Designing a minibinder for the UPF0336 protein C6A82_004695

The target is the UPF0336 protein C6A82_004695, from Mycobacteriaceae.

Target sequence: MAIKTDVLGMIFDYPDYFVVGREKVREYANAVKSFDPAFHDEAAAAELGHSALVAPLTFVSTFALIMQQEFFRQVDTGFQTMQIVQVDQQFRYHKPLLAGDKVWGRMEVISVNERFGADIVVTRNTAADDNGELYLEAFTTLMGHEGDNSISLKYDLETGQVVRTAPDAEAADPAPAAEGEVEAD

Starting binder: GKYTTDIEIKPGHGELAIELSSGVPVTIFVPDKLKRLLKDVAREFAHYLALQDPEVDPRAKIRV

The two are predicted to dock like this:
């Protein structure tokens, strides 16, 4: 019960483009409580050298989710029957998304490995302009495990390895809600 | 379940490293001219995740 062997190197080009909507940028910024004036005011964006409203950095997530859902709907990877968790995420921004920008999405499976009965998949996800120049690269690491839930696994970022751990987090003191506030840098 | 977001800056991994309350690390690299936008990224992720899952508490904790 493993990920299909022909998944490595698979490329999915989302079949339509996305547009960075000026009002969608504003709505998104408010919804995620991100308050830079450059998201709302062209004069503020121009002070930073941008010709239109700047989207918050996480705005790309709105169409990345759409693309990922469509990928798994259309492509039989073997992950659809597994317990899947995300274990790592990297974003590499090259240029800002500006209101009015046209964005093409691509997902590529760049790594497939197996450790202790778990399948580890890395996808490279890109947002590019009409010339193929990147706004963003996103590297997503997923772990799929169909087997024995008595084995606790975690991904070690420093070594890039899956390790076995004792089941522990639920035996530890669960934190109450008193520490739930987000503070700016 | 309770869900919070912790953010750490990790040497040698990028301009900003975030750890979500699920334990998922997020590393973000930006060009210098976009560094200002990193200020609110942890808050953005916490609220974005709360929009997707009503059990997520968007008042995530940030560590610098």
């Amino acid at each position: 019960m493993a990920i299909k062997t022909d998944v490595l190197g698979m490329i999915f080009d989302y079949p339509d483009y996305f547009v960075v909507g000026r009002e969608k940028v504003r709505e998104y910024a408010n919804a995620v409580k991100s308050f830079d004036p450059a998201f709302h005011d062209e004069a503020a964006a121009a002070e930073l050298g941008h010709s239109a409203l700047v989207a918050p950095l996480t705005f790309v997530s709105t169409f990345a989710l759409i693309m990922q859902q469509e990928f798994f709907r259309q492509v039989d990877t073997g992950f659809q029957t597994m317990q899947i968790v995300q274990v790592d995420q990297q974003f590499r921004y090259h240029k800002p998304l500006l209101a009015g920008d046209k964005v093409w999405g691509r997902m590529e499976v760049i790594s497939v490995n197996e450790r202790f009965g778990a399948d580890i998949v890395v996808t490279r996800n890109t947002a590019a302009d009409d010339n193929g120049e990147l706004y963003l690269e996103a590297f997503t690491t997923l772990m799929g495990h169909e087997g024995d839930n008595s084995i606790s696994l975690k991904y070690d970022l420093e070594t890039g390895q899956v390790v076995r751990t004792a089941p522990d987090a639920e035996a530890a003191d669960p934190a109450p809600a008193a520490e739930g506030e987000v503070e700016a840098d | 379940g309770k869900y919070t977001t912790d953010i750490e800056i990790k040497p040698g991994h990028g301009e900003l490293a975030i750890e979500l309350s699920s334990g998922v690390p997020v590393t973000i690299f930006v060009p210098d001219k976009l560094k200002r936008l990193l200020k609110d990224v942890a808050r953005e992720f916490a609220h974005y995740l709360a929009l997707q899952d009503p059990e997520v508490d968007p008042r995530a904790k940030i560590r610098v």

All structures and binding effects here are computed rather than measured, and may be mistaken.

1. Q: Binder V24, in the third strand, rests against target Q86. What does the polar change V24N do?

A: It is predicted to be neutral, so the starting design remains the incumbent. N24 hydrogen bonds to the backbone of target Q86, perhaps making up for the lost packing.

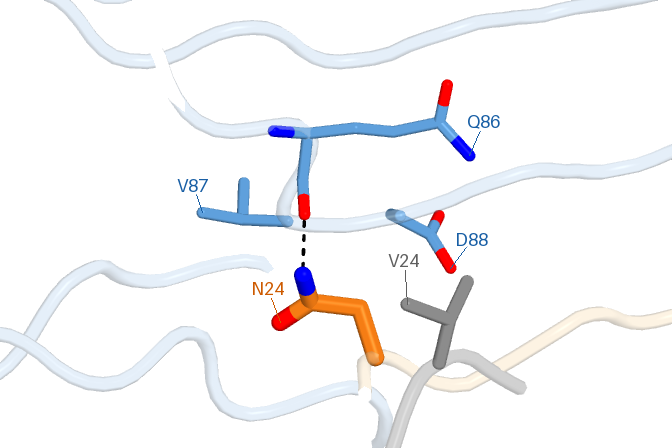
V24N beside target Q86, V87 and D88, with the old side chain gray, the new one orange and target residues blue. These views use one predicted model apiece and draw its polar contacts as dashes; the discussion ignores those that don't recur across predictions.

2. Q: Binder loop residue Y3 has no lasting target contact, while P25, in the third strand, touches target D88 and L157 and pairs with the Q89 backbone. How do Y3I and P25R fare together?

A: Predicted affinity increases, and both changes are kept. I3 stays off the target, while R25 loses proline's packing but adds a backbone hydrogen bond to target V87. Arginine has the backbone NH that proline lacks, so longer strand pairing is a plausible cause, though neither change is tested alone.

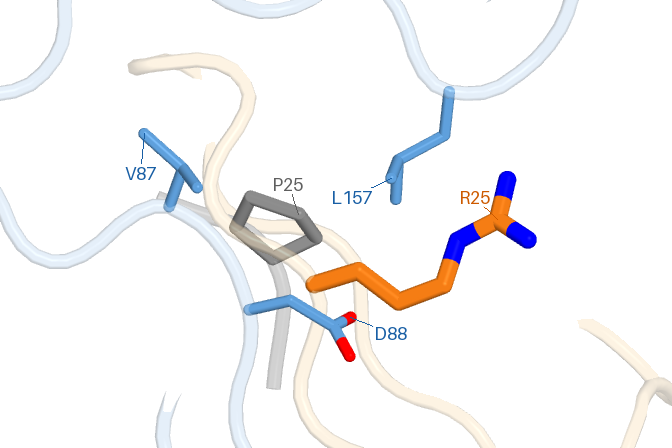
P25R with target V87, D88 and L157.

3. Q: Further along that strand, binder I28 lies against target F91 and Y93. What happens when I28V shortens it?

A: The candidate scores level with the incumbent and is set aside. Valine reaches both rings, suggesting that isoleucine's extra carbon adds little.

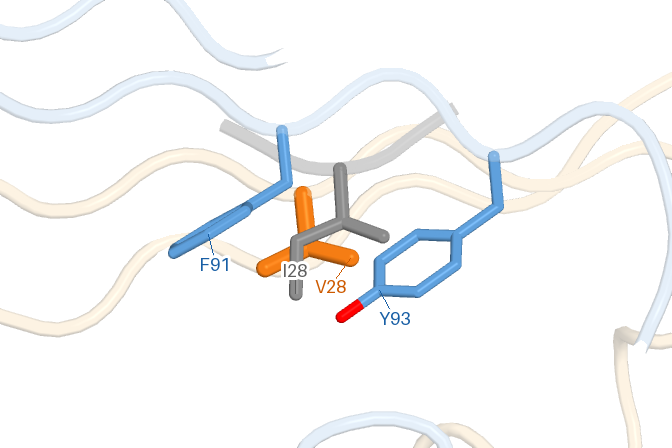
I28V beside target F91 and Y93.

4. Q: Binder K33, in a loop, only grazes target P96. Does K33R make a difference?

A: Predicted affinity holds steady, and the incumbent stays. R33 brushes target H50, H94, K95 and P96, probably too lightly to matter.

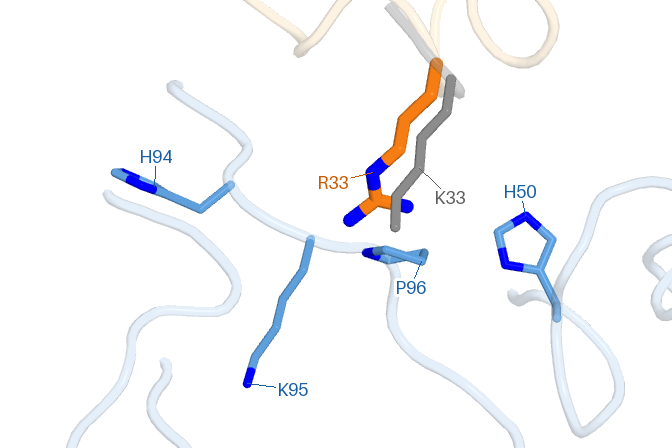
K33R near target H50, H94, K95 and P96.

5. Q: Binder E19 sits in the second strand, without a persistent target contact. What comes of reversing its charge with E19R?

A: The candidate scores far above the incumbent and replaces it. R19 also stays off the target, but the binder shifts, and its E44 gains packing against target P56 and L57 and a hydrogen bond to the L57 backbone. Contacts at position 19 cannot explain the gain; an effect on the binder's fold or overall charge is possible.

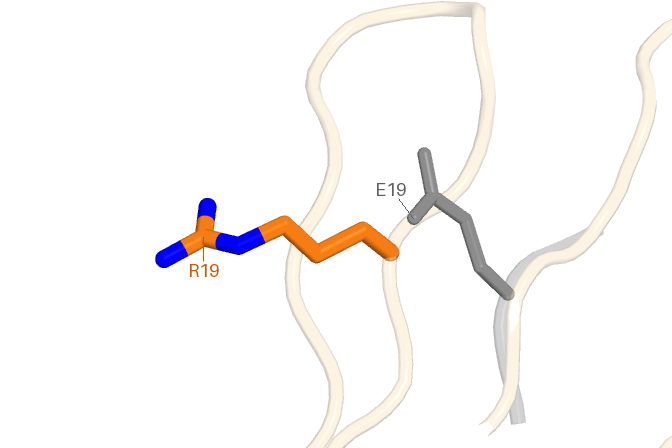
E19R, with no target residue near enough to draw.

6. Q: On the binder helix, F45 nestles against target T58, F91 and Y93. What does adding a hydroxyl through F45Y do?

A: It is predicted to destabilize the complex greatly, so F45 stays. Y45 touches target T58 but neither aromatic ring. The hydroxyl probably fits poorly in this largely nonpolar spot.

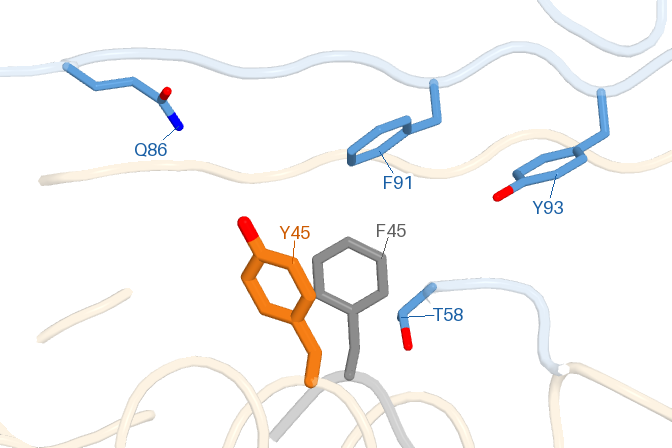
F45Y among target T58, Q86, F91 and Y93.

7. Q: Binder loop residues S22 and K33 have no regular target partners in the incumbent. What about S22N with K33R?

A: The pair is predicted to be neutral and is not kept. N22 makes a backbone hydrogen bond with target K154, and R33 leans on target P96. These peripheral contacts apparently add little.

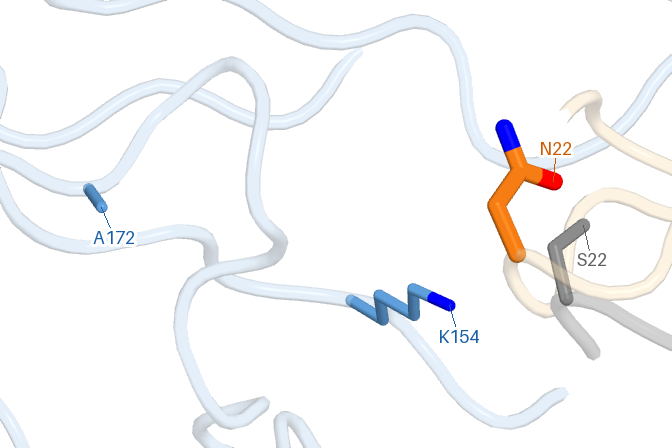
S22N with target K154 and A172.

8. Q: Binder I28 touches target F91 and Y93. E44, on the binder helix, contacts target V32, P56, L57 and T58, hydrogen bonding to the L57 and T58 backbone and the T58 side chain. How does I28L with E44Y compare?

A: It scores far below the incumbent. L28 still meets both rings, but Y44 only packs against target V32 and T58, and binder F45 loses its aromatic partners. The missing glutamate hydrogen bonds are a likely cause, although I28L may contribute.

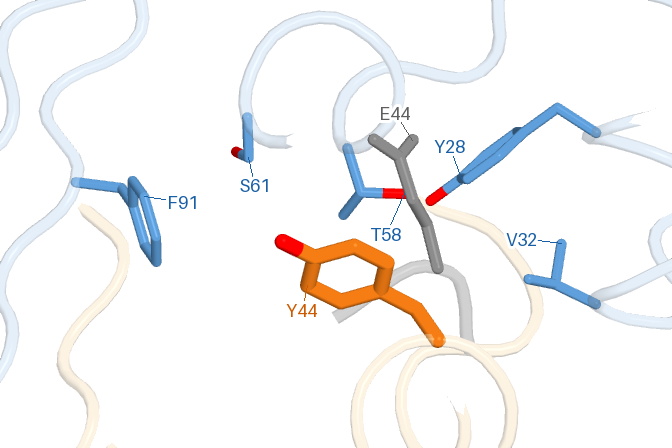
E44Y near target Y28, V32, T58, S61 and F91, with the old binder overlaid on the new pose.

9. Q: Binder F29, in the third strand, lies across target Q90 and R92 and pairs with the F91 and Y93 backbone. What if F29S is combined with E44L, at the glutamate bonded to target L57 and T58?

A: Predicted affinity decreases sharply, and the binder sits differently on the target. S29 keeps the strand pairing without the ring's packing, while L44 touches target V32 and T58 without hydrogen bonds. Either loss could be responsible, and neither change is kept.

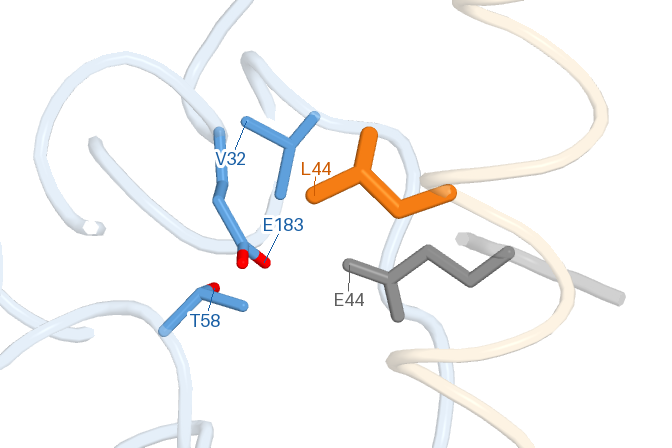
E44L with target V32, T58 and E183, the old binder superimposed on the new pose.

10. Q: Binder I3 skims target R164, and V26, in the third strand, touches target F91. What follows from I3Y and V26Y?

A: Predicted affinity is essentially unchanged, leaving the incumbent in place. Y3 meets target A175, and Y26 reaches target Q89 as well as F91. Position 26 seems to have room for a ring without needing one.

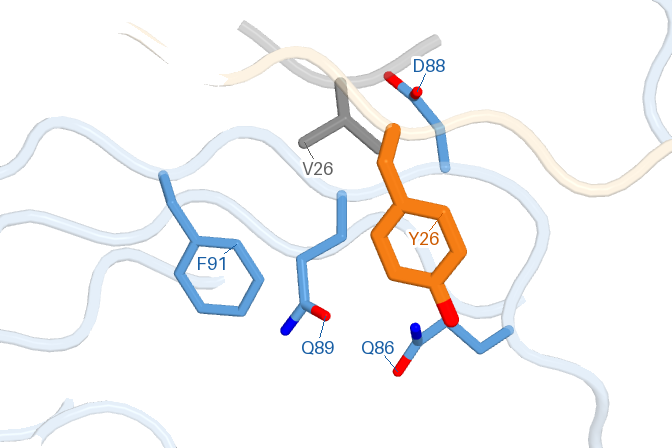
V26Y beside target Q86, D88, Q89 and F91.

11. Q: Binder V24 lightly brushes target Q86 and V87, while binder I28 rests on target F91 and Y93. How do V24W and I28W fare?

A: They are predicted to be strongly deleterious and are dropped. W24 covers target Q86, V87 and D88, while W28 trades target Y93 for T58. Binder E44 also loses its bond to the target L57 backbone. Bulk at position 28 may displace the helix, but the two changes cannot be separated here.

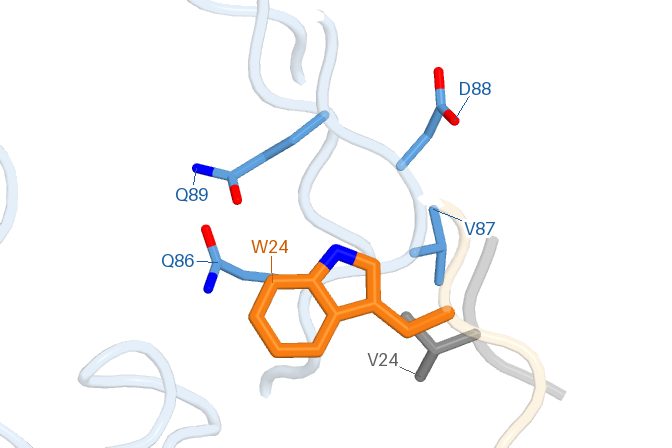
V24W with target Q86, V87, D88 and Q89.

12. Q: Binder I3 makes glancing contact with target R164, and binder R25 pairs with the backbone of target V87 and Q89. What is the effect of I3E with R25S?

A: The candidate scores far below the incumbent. E3 has no lasting contact, while S25 keeps the pairing and hydrogen bonds to target D88. Both changes make the binder more negative, and serine may suit the strand and the nearby aspartate less well than arginine, but the cause is uncertain.

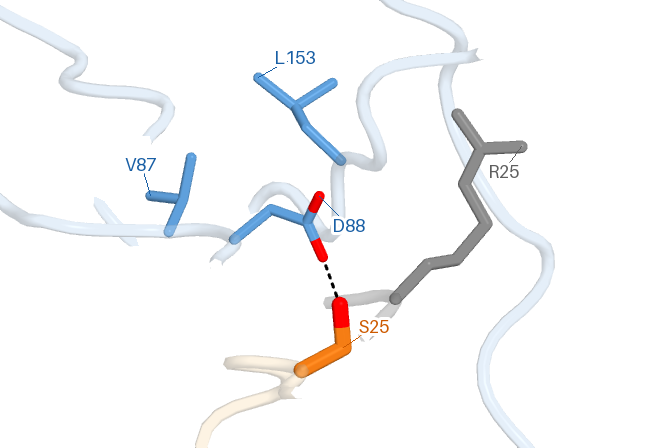
R25S near target V87, D88 and L153.

13. Q: Binder V24 just reaches target Q86 and V87, and R43, on the binder helix, has no consistent partner. What do V24T and R43H bring?

A: A neutral prediction, so the incumbent stands. T24 hydrogen bonds to the target Q86 backbone, and H43 remains unengaged. As with asparagine, a polar contact from position 24 seems to offer no net benefit.

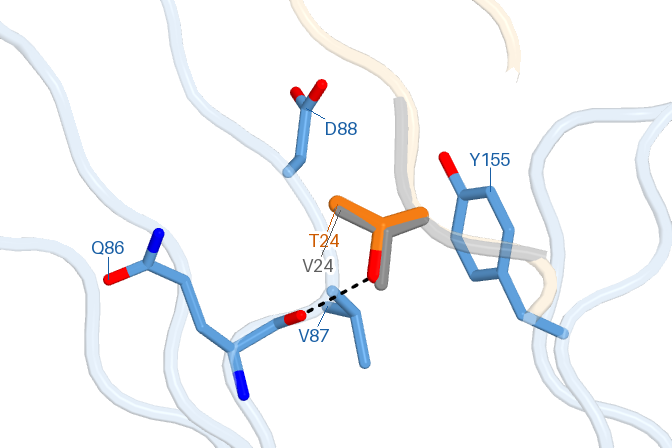
V24T with target Q86, V87, D88 and Y155, the old binder overlaid on the new pose.

14. Q: Binder V24 grazes target Q86 and V87, and the ring of binder F29 covers target Q90 and R92. How does V24W with F29E score?

A: Below the incumbent, which stays. W24 packs against target Q86, V87 and Q89. E29 keeps the strand pairing, hydrogen bonds to target Q90 and forms a salt bridge with R92. Polar contacts compete with water and may not replace the ring, though the tryptophan could also be at fault.

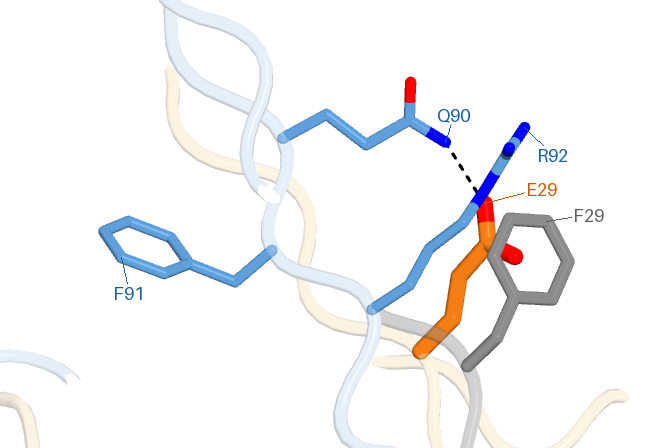
F29E beside target Q90, F91 and R92.

15. Q: Binder V26 contacts target F91, and Y48, on the binder helix, sits against target T58 and S61. What happens with V26M and Y48N?

A: Predicted affinity decreases steeply, and both are discarded. M26 touches target Q89 and F91. N48 hydrogen bonds to target Y28 but gives up the tyrosine's packing, and binder E44 loses hold of target P56 and L57. The large ring may help seat the helix, although its removal is not tested alone.

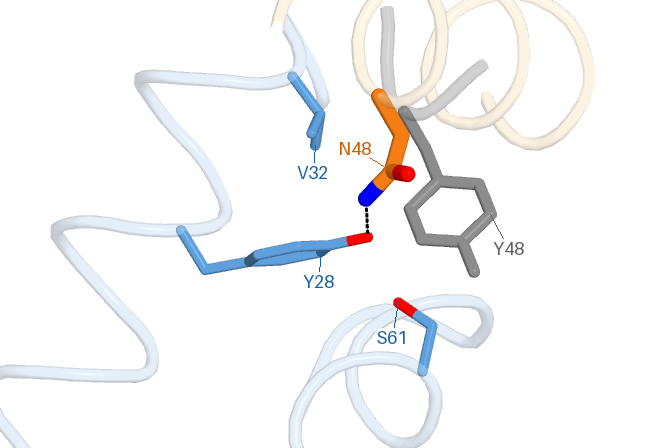
Y48N near target Y28, V32 and S61, with the old binder superimposed on the new pose.

16. Q: Binder I28 meets target F91 and Y93, while L51, on the binder helix, touches target A31. Where does I28V with L51M land?

A: About level with the incumbent, so neither is adopted. V28 retains both rings, and M51 spreads over target Y28, A31 and V32. The cost of ordering a flexible methionine may offset its wider reach.

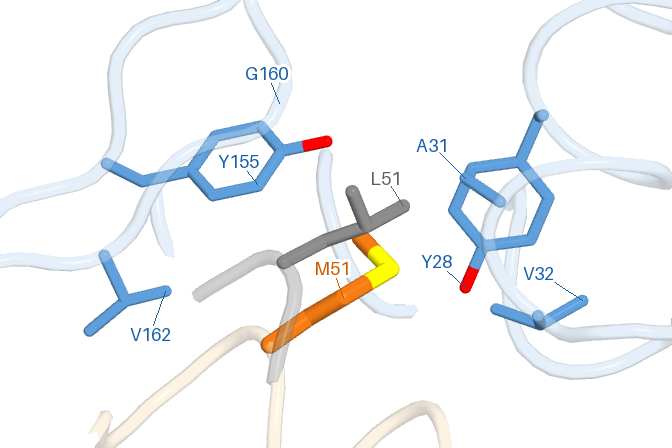
L51M with target residues including Y28, A31 and V32.

17. Q: Binder I28 packs against target F91 and Y93, and binder loop residue L37 has no stable target contact in the incumbent. What does I28V do alongside L37S?

A: The pair is predicted to be beneficial, and the candidate becomes the incumbent. V28 keeps the same partners and S37 stays off the target, while binder V30 and L34 gain contacts with target L57 and K95, respectively. I28V is neutral in candidates 3 and 16, which points toward L37S or the combination. Serine may suit an exposed loop better, though no direct contact accounts for the gain.

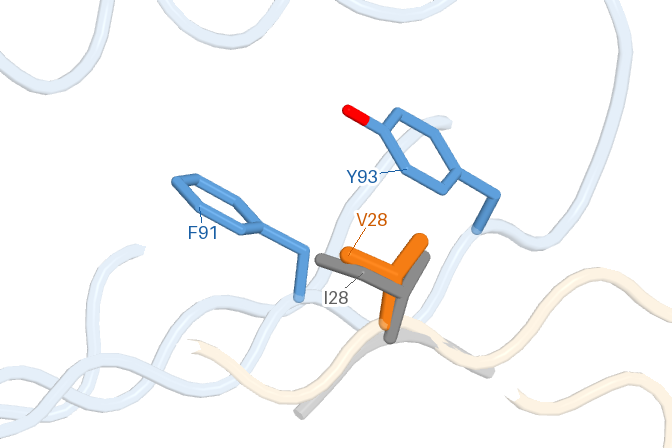
I28V against target F91 and Y93.

The best design overall is candidate 17, which carries Y3I, E19R, P25R, I28V and L37S. It scores far above the start, and its interface is predicted with confidence.

Final binder: GKITTDIEIKPGHGELAIRLSSGVRVTVFVPDKLKRSLKDVAREFAHYLALQDPEVDPRAKIRV

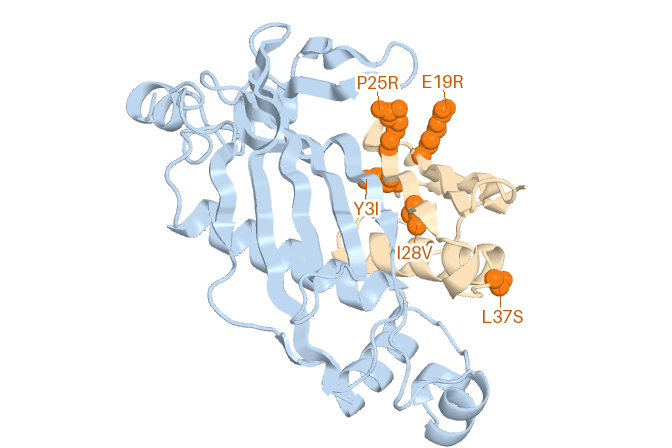
The whole final complex, with the target pale blue, the binder pale orange and side chains that differ from the start as orange spheres.

The predictions favor a binder whose residues 25, 27 and 29 pair, backbone to backbone, with the target strand from V87 to Y93. Arginine suits position 25, offering a backbone NH and, in the final model, a salt bridge to target D88. A modest branched side chain at 28 suffices for target F91 and Y93, and phenylalanine at 29 covers target Q90 and R92.

On the binder helix, they favor glutamate at 44 to hydrogen bond with target S34, L57 and T58, phenylalanine at 45 against the target's aromatic pair, and tyrosine at 48 against target T58 and S61. Away from the interface, arginine is strongly favored over glutamate at binder position 19, and serine may help at 37.

The clearest change to avoid is F45Y. Candidates that replace binder E44, shrink R25, F29 or Y48, or put tryptophan at 24 or 28 also score lower, though each carries two changes. Extra contacts from binder positions 22, 24, 26, 33 and 51 bring no predicted gain in the candidates tried.